The target was ribosome-binding factor A from the Parcubacteria group.

Target sequence: MASVDRINDLILEEVAMAINREVRIEDSLITITYVQCSPDLKTARIGFSVLPDKLAGTAMRKLEASTSELVAVLRKRTKLRKIPKITWEFDATEREASKIEELIKVANQE

Starting minibinder sequence: MEELKKAYEKVVEEAKNDPSLTKEEIIKKMHDIQDSPDYKALPYAGLSKEEQKEFLAINKEYFDKLRKILSQ

Structure prediction before any mutation:
């Protein structure tokens, strides 16, 4: 029985490969940062990051619009009996770190 | 893979060293690499799982480097 962690890695790798081929948004770069399947493997949360961060909404809409194509790729390239329902999540970790750094710099200005 | 890394490294160095480049121009340079026949062929080239991981790791590394440069 494959562990959920191994399934997470499989989906991350295949989705990242497919995005490099299939998904393009003008003036942005997209990368996949994490995958978390539910324990029953019915759903998967897939995190993405985007440059520039302001395009996060546009990137999410494009990823949502491309989901059926991405699922088709997963079905062809994996041996999973059922592909989890994908939910896209914007990974704002680096954006939040940058905001904190800016706030610290402003606070040091007196 | 080495050619890919070299191409990405040139974009990163240009982004660091040329203040006249906009964020949009830098992203276009990345897209030009990614639109090249060699790059587009890589996902289809029958890469081993290790080679696929290397390809993705290279893309992630240079995405992260550009994020730091462009967030300034």
């Amino acid at each position: 029985m494959a562990s959920v962690d191994r399934i997470n890695d499989l989906i991350l790798e295949e989705v990242a490969m497919a995005i490099n081929r299939e998904v393009r948004i003008e003036d942005s770069l997209i990368t996949i940062t994490y995958v978390q399947c539910s324990p029953d493997l019915k759903t998967a949360r897939i995190g993405f990051s985007v440059l520039p961060d302001k395009l996060a909404g546009t990137a999410m809409r494009k990823l949502e619009a491309s989901t059926s194509e991405l699922v088709a790729v997963l079905r062809k390239r994996t041996k999973l009996r059922k592909i989890p329902k994908i939910t896209w999540e914007f990974d704002a970790t680096e954006r939040e770190a940058s905001k904190i750094e800016e706030l610290i710099k402003v606070a040091n200005q007196e | 893979m080495e050619e890919l890394k070299k191409a990405y490294e040139k974009v990163v160095e240009e982004a660091k060293n040329d203040p006249s480049l906009t964020k949009e121009e830098i992203i276009k340079k990345m897209h030009d690499i990614q639109d090249s026949p060699d790059y587009k062929a890589l996902p289809y080239a029958g890469l081993s799982k290790e080679e696929q991981k290397e390809f993705l790791a290279i893309n992630k590394e240079y995405f992260d480097k550009l994020r730091k440069i462009l967030s300034q």

All structures and effects described here were predicted computationally, and none was confirmed by experiment.

## Mutant 1: H31N and R67Q

Binder H31, in helix 2, lay against target R24 and hydrogen-bonded to the S28 backbone. Binder R67, in helix 4, touched target L51 and E94, hydrogen-bonded to S49 and formed a salt bridge with D53. Predicted affinity increased, and this mutant became the parent, the design on which further replacements were made. N31 bonded to the backbone of both target D27 and S28, suggesting that a small amide suited this loop, while Q67 kept the L51 and E94 contacts. Binder I27 also gained contact with target L51 and P52. Neither replacement was tested alone.

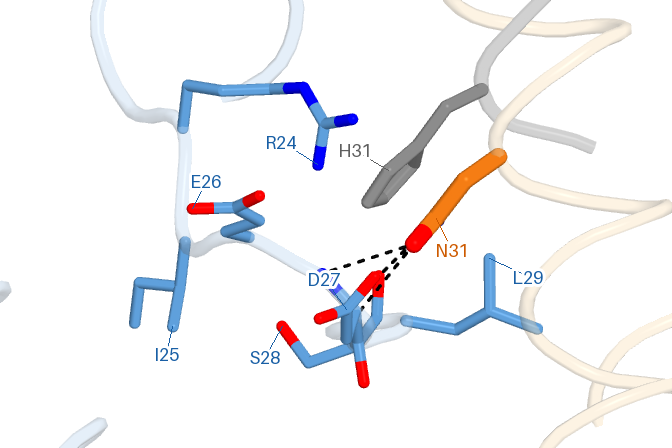
H31N beside target R24, D27 and S28, with the old side chain in gray, the new one in orange and target residues in blue. These views use one predicted model apiece and draw its polar contacts as dashes; some don't hold up in repeat predictions, and the text doesn't count them.

## Mutant 2: Q67R and S71N

Binder Q67 rested on target L51 and E94, and S71, in the binder's terminal loop, hydrogen-bonded to target E94 and S98. The mutant underperformed the parent in silico. R67 retained only target L51, and N71 bonded to target D53 instead, so the loss of E94 contacts may have contributed.

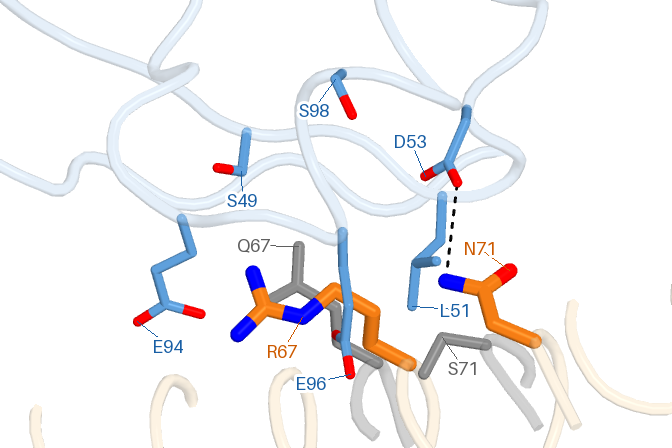
Q67R and S71N near target L51, D53, E94 and S98.

## Mutant 3: I27D and K28T

In binder helix 2, I27 packed against target D27, S28, L51 and P52, while K28 grazed target D27. Predicted affinity was far lower, and the binder could not be placed reliably. A carboxylate probably fitted poorly between nonpolar side chains and the target's own aspartate, although K28T may have shared responsibility.

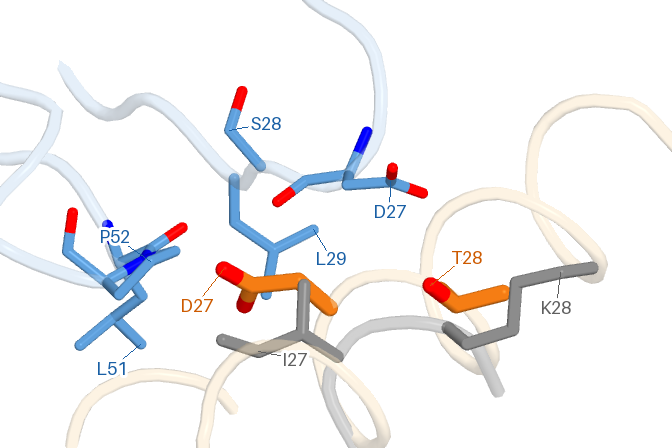
I27D and K28T laid onto the parent's pose, near target D27, S28, L51 and P52.

## Mutant 4: M30N and Y44D

Binder M30 (helix 2) contacted target L29, and binder Y44 (helix 3) lay against target R21 and hydrogen-bonded to its backbone. The pair was expected to reduce affinity. N30 still touched L29, and D44 formed a salt bridge with R21, but charge pairing apparently did not make up for the nonpolar surface removed at the two positions.

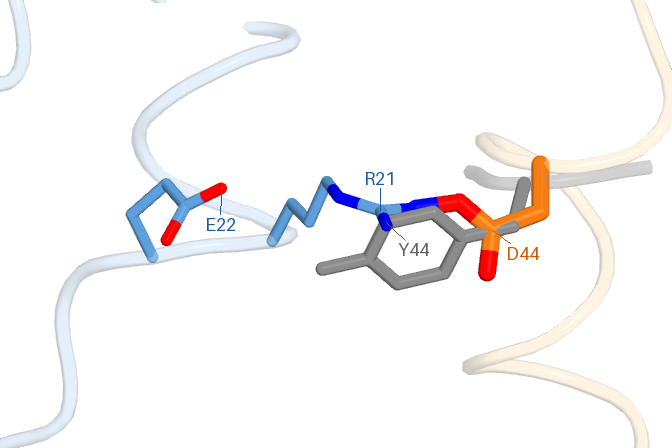
Y44D beside target R21 and E22.

## Mutant 5: N31D and F55W

Binder N31 bonded to the backbone of target D27 and S28, and binder F55 (helix 4) covered target M17 and N20. Predicted affinity decreased. The binder adopted a different pose, with D31 pairing with target R21 and R77, and W55 touching target A16 and M17. Aspartate lacks the amide's hydrogen-bond donor and tryptophan adds bulk, so either could have upset the original fit.

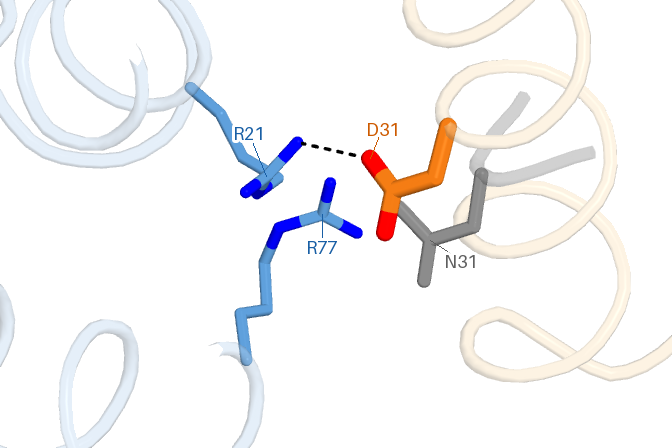
N31D near target R21 and R77, with the parent laid onto the new pose.

## Mutant 6: Q67R and K68A

In binder helix 4, Q67 contacted target L51 and E94, and its neighbor K68 only brushed E94. Predicted affinity was lower than the parent's. R67 formed a salt bridge with E94 and A68 made no lasting contact, while binder S71 lost its bond to E94. Together with mutant 2, this suggested that glutamine suited position 67 better than arginine, without isolating the effect.

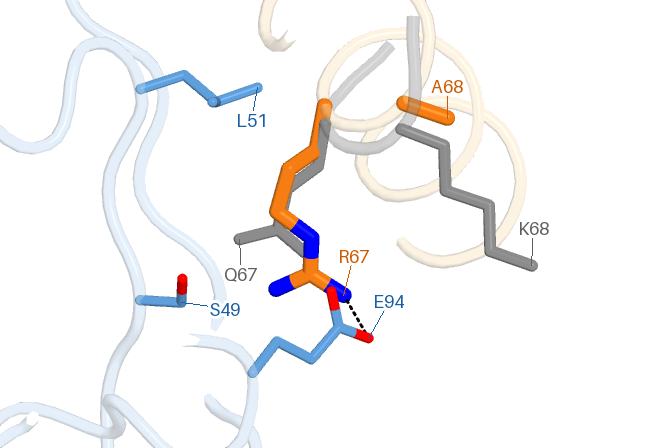
Q67R and K68A near target S49, L51 and E94.

## Mutant 7: D35P and F63Y

Binder D35 (helix 2) formed a salt bridge with target R24. Binder F63 (helix 4) sat on the target's strands, against L29, I30, T31, S49, V50 and L51. Predicted affinity decreased sharply. In a different pose, Y63 touched target L51 and P52 and bonded to the D27 backbone, while P35 skimmed target A16. Proline may have distorted its helix, or the added hydroxyl may not have fitted the strand site.

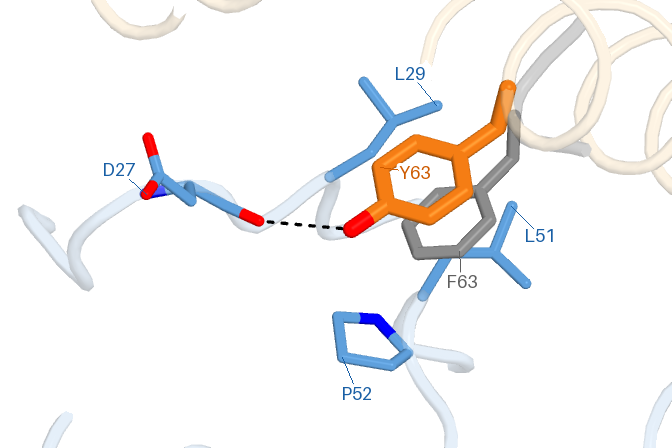
F63Y near target D27, L29, L51 and P52, with the parent laid onto the new pose.

## Mutant 8: F63Q and K68R

Binder F63 occupied the strand site, and K68 made marginal contact with target E94. This mutant greatly underperformed in silico. Q63 hydrogen-bonded to target T31, S49 and the L29 backbone, and R68 paired with E94, which also lay near the like charge of binder D64. The new polar bonds seemed a poor substitute for a buried aromatic ring.

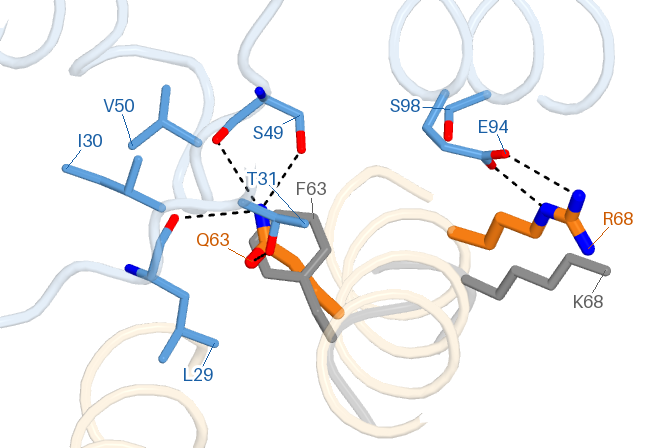
F63Q and K68R near target L29, T31, S49 and E94.

## Mutant 9: Q52R and K60A

In binder helix 4, Q52 and K60 touched target M17 and T31, respectively. Predicted affinity was essentially unchanged, and the parent was retained. R52 formed salt bridges with target E13 and E14 but approached the positive R77, and binder K49 lost its own bridge to E14. A60 scarcely reached T31. Gains and losses may have cancelled.

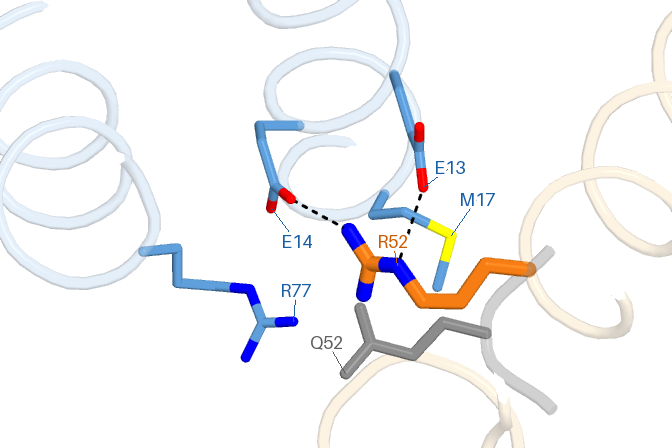
Q52R among target E13, E14, M17 and R77.

## Mutant 10: P43L and D64F

Binder P43 (helix 3) rested on target N20 and R21, whereas binder D64 (helix 4) had no stable target contact. The replacements were expected to enhance affinity, and both entered the parent. L43 kept proline's contacts and added a backbone hydrogen bond to R21, while F64 lightly touched target T31 and T33. That bond, or the removal of a negative charge near target E94, could have accounted for the gain.

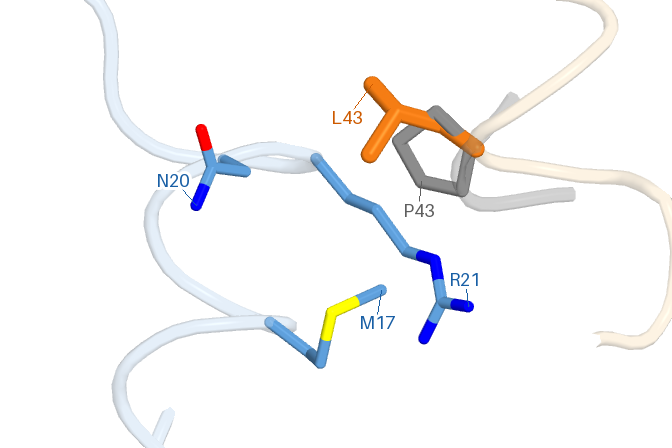
P43L beside target M17, N20 and R21.

## Mutant 11: K60R and F63R

Binder K60 grazed target T31, I32 and T33, next to the site filled by binder F63. Predicted affinity was much lower. R60 leaned on T31, and R63 touched target L29 and bonded to T31 and the I30 backbone, but missed S49, V50 and L51. A charged group was probably ill suited to this largely nonpolar patch.

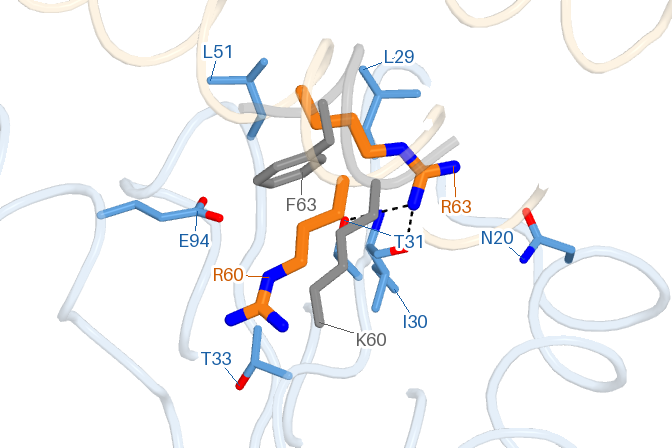
F63R and K60R near target L29, I30, T31 and L51.

## Mutant 12: L43I and Q67M

Binder L43 contacted target N20 and R21, and binder Q67 contacted target L51 and E94. The mutant roughly matched the parent in silico and was not carried forward. I43 preserved the backbone bond to R21, and M67 kept both of glutamine's partners, which may explain the tolerance.

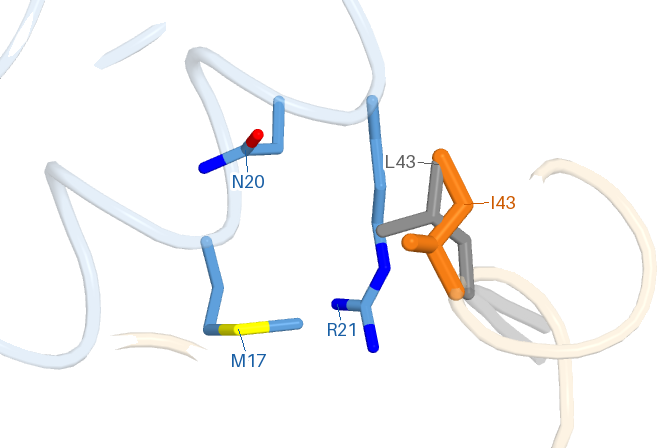
L43I beside target M17, N20 and R21.

## Mutant 13: M30V and F63L

Binder M30 and F63 both met target L29, with F63 spanning the rest of the strand site too. A large decrease in predicted affinity followed. V30 and L63 each touched only L29, and binder N59 lost a hydrogen bond to target N20. Hydrophobicity alone appeared insufficient at position 63, where leucine lacked the ring's breadth.

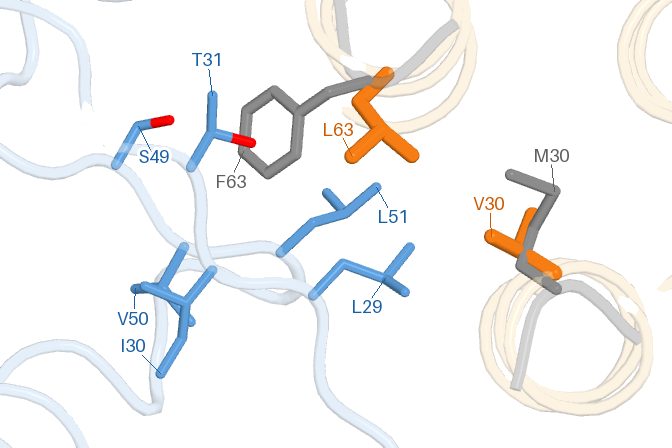
F63L and M30V near target L29, T31, S49 and L51.

## Mutant 14: N59L and F63V

Binder N59 hydrogen-bonded to target N20, one helical turn from where binder F63 met the strands. The pair was expected to reduce affinity greatly, and no reliable binding orientation emerged. Leucine cannot form the side-chain bond and valine is much smaller than phenylalanine, so two anchors were probably weakened at once.

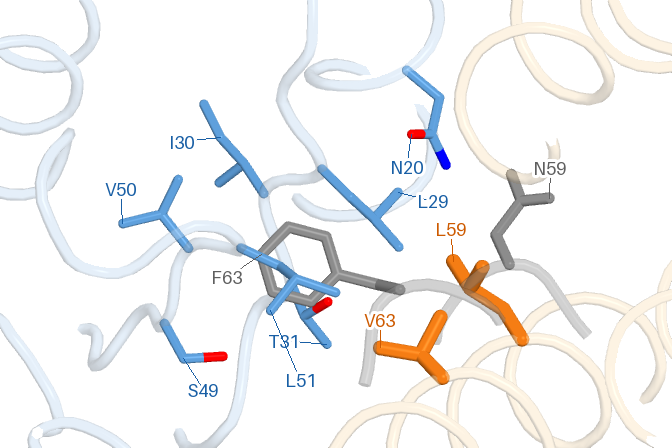
F63V and N59L with target N20, L29, T31 and L51.

## Mutant 15: M30V and F55N

Binder M30 lay on target L29, and binder F55 on target M17 and N20. Predicted affinity decreased. V30 maintained its contact, but N55 hardly reached either partner, pointing to lost aromatic packing against the target helix as a likely cause.

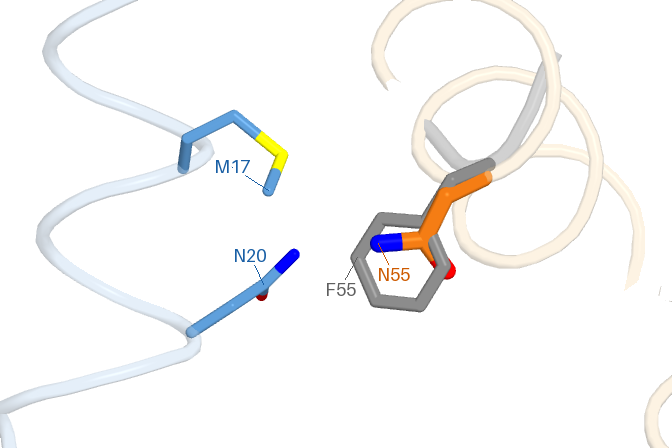
F55N beside target M17 and N20.

## Mutant 16: I69V and S71N

Binder I69 (helix 4) made no consistent target contact, and S71 now only skimmed target E94. Predicted affinity stayed about level, leaving the parent in place. V69 remained off the interface, N71 hydrogen-bonded to E94, and binder E24 paired with target K54. These peripheral polar contacts apparently added little.

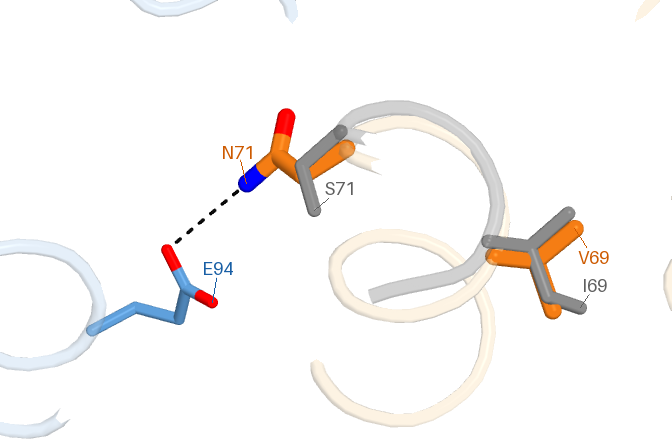
S71N and I69V with target E94.

## Mutant 17: K5R and S71N

Binder K5 (helix 1) had no persistent target contact, and S71 was just within reach of target E94. This mutant outperformed the parent in silico and replaced it. Neither R5 nor N71 engaged the target steadily, although binder F64 now packed against target R95. The contacts of the replaced residues did not explain the gain.

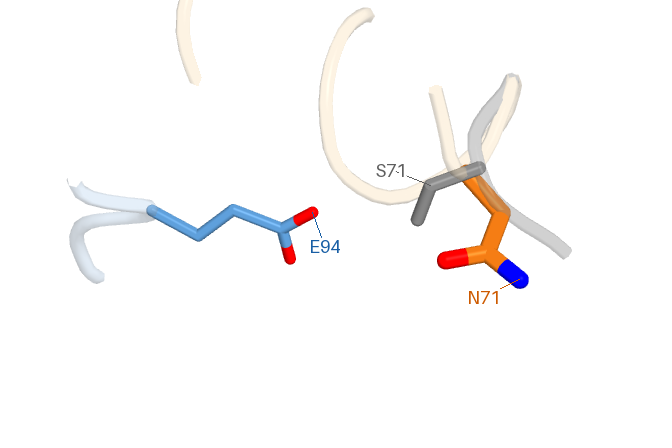
S71N near target E94, with the previous parent laid onto the new pose.

## Mutant 18: K40L and Q52K

Binder K40 (helix 3) lacked a stable target contact, while Q52 touched target M17 and hydrogen-bonded to R77. Predicted affinity was far lower. The pose shifted, K52 kept M17 but exchanged R77 for a salt bridge with target E14, and binder F64 left target R95. L40 stayed off the interface, so any effect it had was probably indirect.

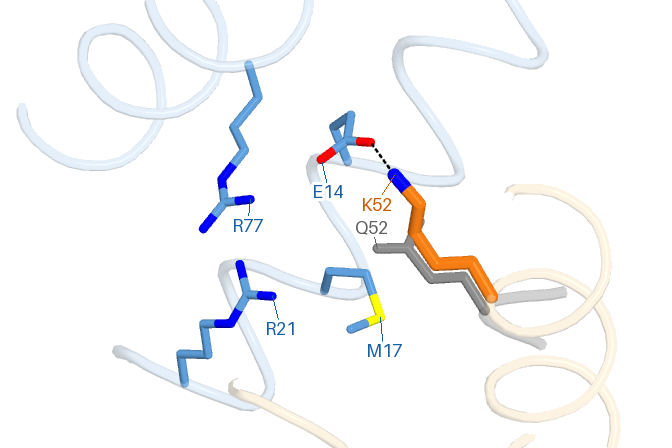
Q52K near target E14, M17, R21 and R77.

## Mutant 19: Q52K and I69V

Binder Q52 engaged target M17 and R77, and binder I69 had no regular partner on the target. The mutant underperformed in silico. K52 again paired with target E14, the contact between binder F64 and target R95 again disappeared, and V69 stayed clear. Lysine was the likely liability, but neither positive charge nor the lost R77 bond fully explained this, since mutant 9 had tolerated arginine there in an earlier parent.

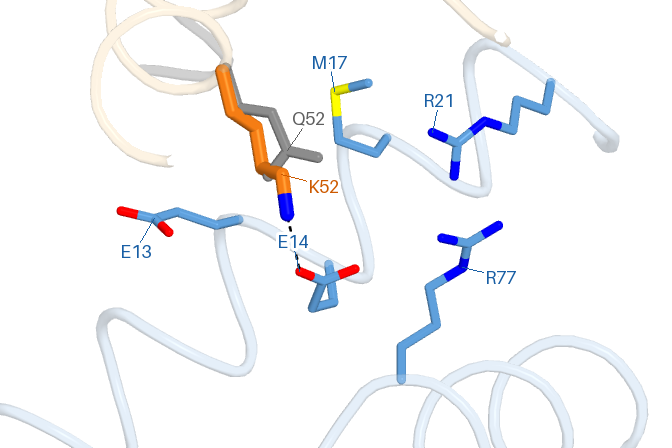
Q52K near target E13, E14, M17 and R77.

## Final design and target preferences

Mutant 17 was the best design overall. It carried K5R, H31N, P43L, D64F, R67Q and S71N, its interface was modelled with confidence, and its predicted affinity was far higher than that of the starting design.

Final sequence: MEELRKAYEKVVEEAKNDPSLTKEEIIKKMNDIQDSPDYKALLYAGLSKEEQKEFLAINKEYFFKLQKILNQ

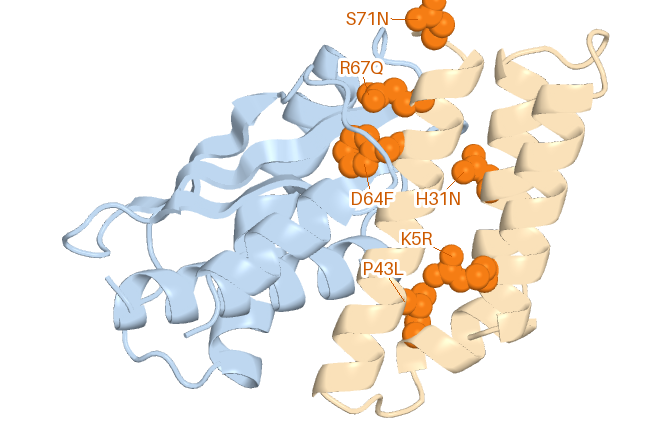
The final complex, with the target in pale blue, the binder in pale orange and side chains that differ from the start as orange spheres.

The predictions most consistently favored phenylalanine at binder position 63, against target L29 to T31 and S49 to L51. Every mutant with tyrosine, glutamine, arginine, leucine or valine there fared far worse, although each carried a second replacement. At the adjacent target loop, the favored arrangement was a nonpolar binder I27 and a neutral amide at position 31 bonding to the backbone of target D27 and S28.

Along the target helix, the predictions favored aromatic binder residues at 55 and 44, covering target M17, N20 and R21, and leucine or isoleucine at 43. Binder Y39 and N59 supplied hydrogen bonds to target N20, and binder L56 packed against target E13, A16 and M17. Glutamine or methionine suited binder position 67, beside target L51. The paired replacements argued against aspartate at binder positions 27, 31 and 44, proline at 35, lysine at 52 and arginine at 67, and more generally against giving up nonpolar packing for extra salt bridges or hydrogen bonds.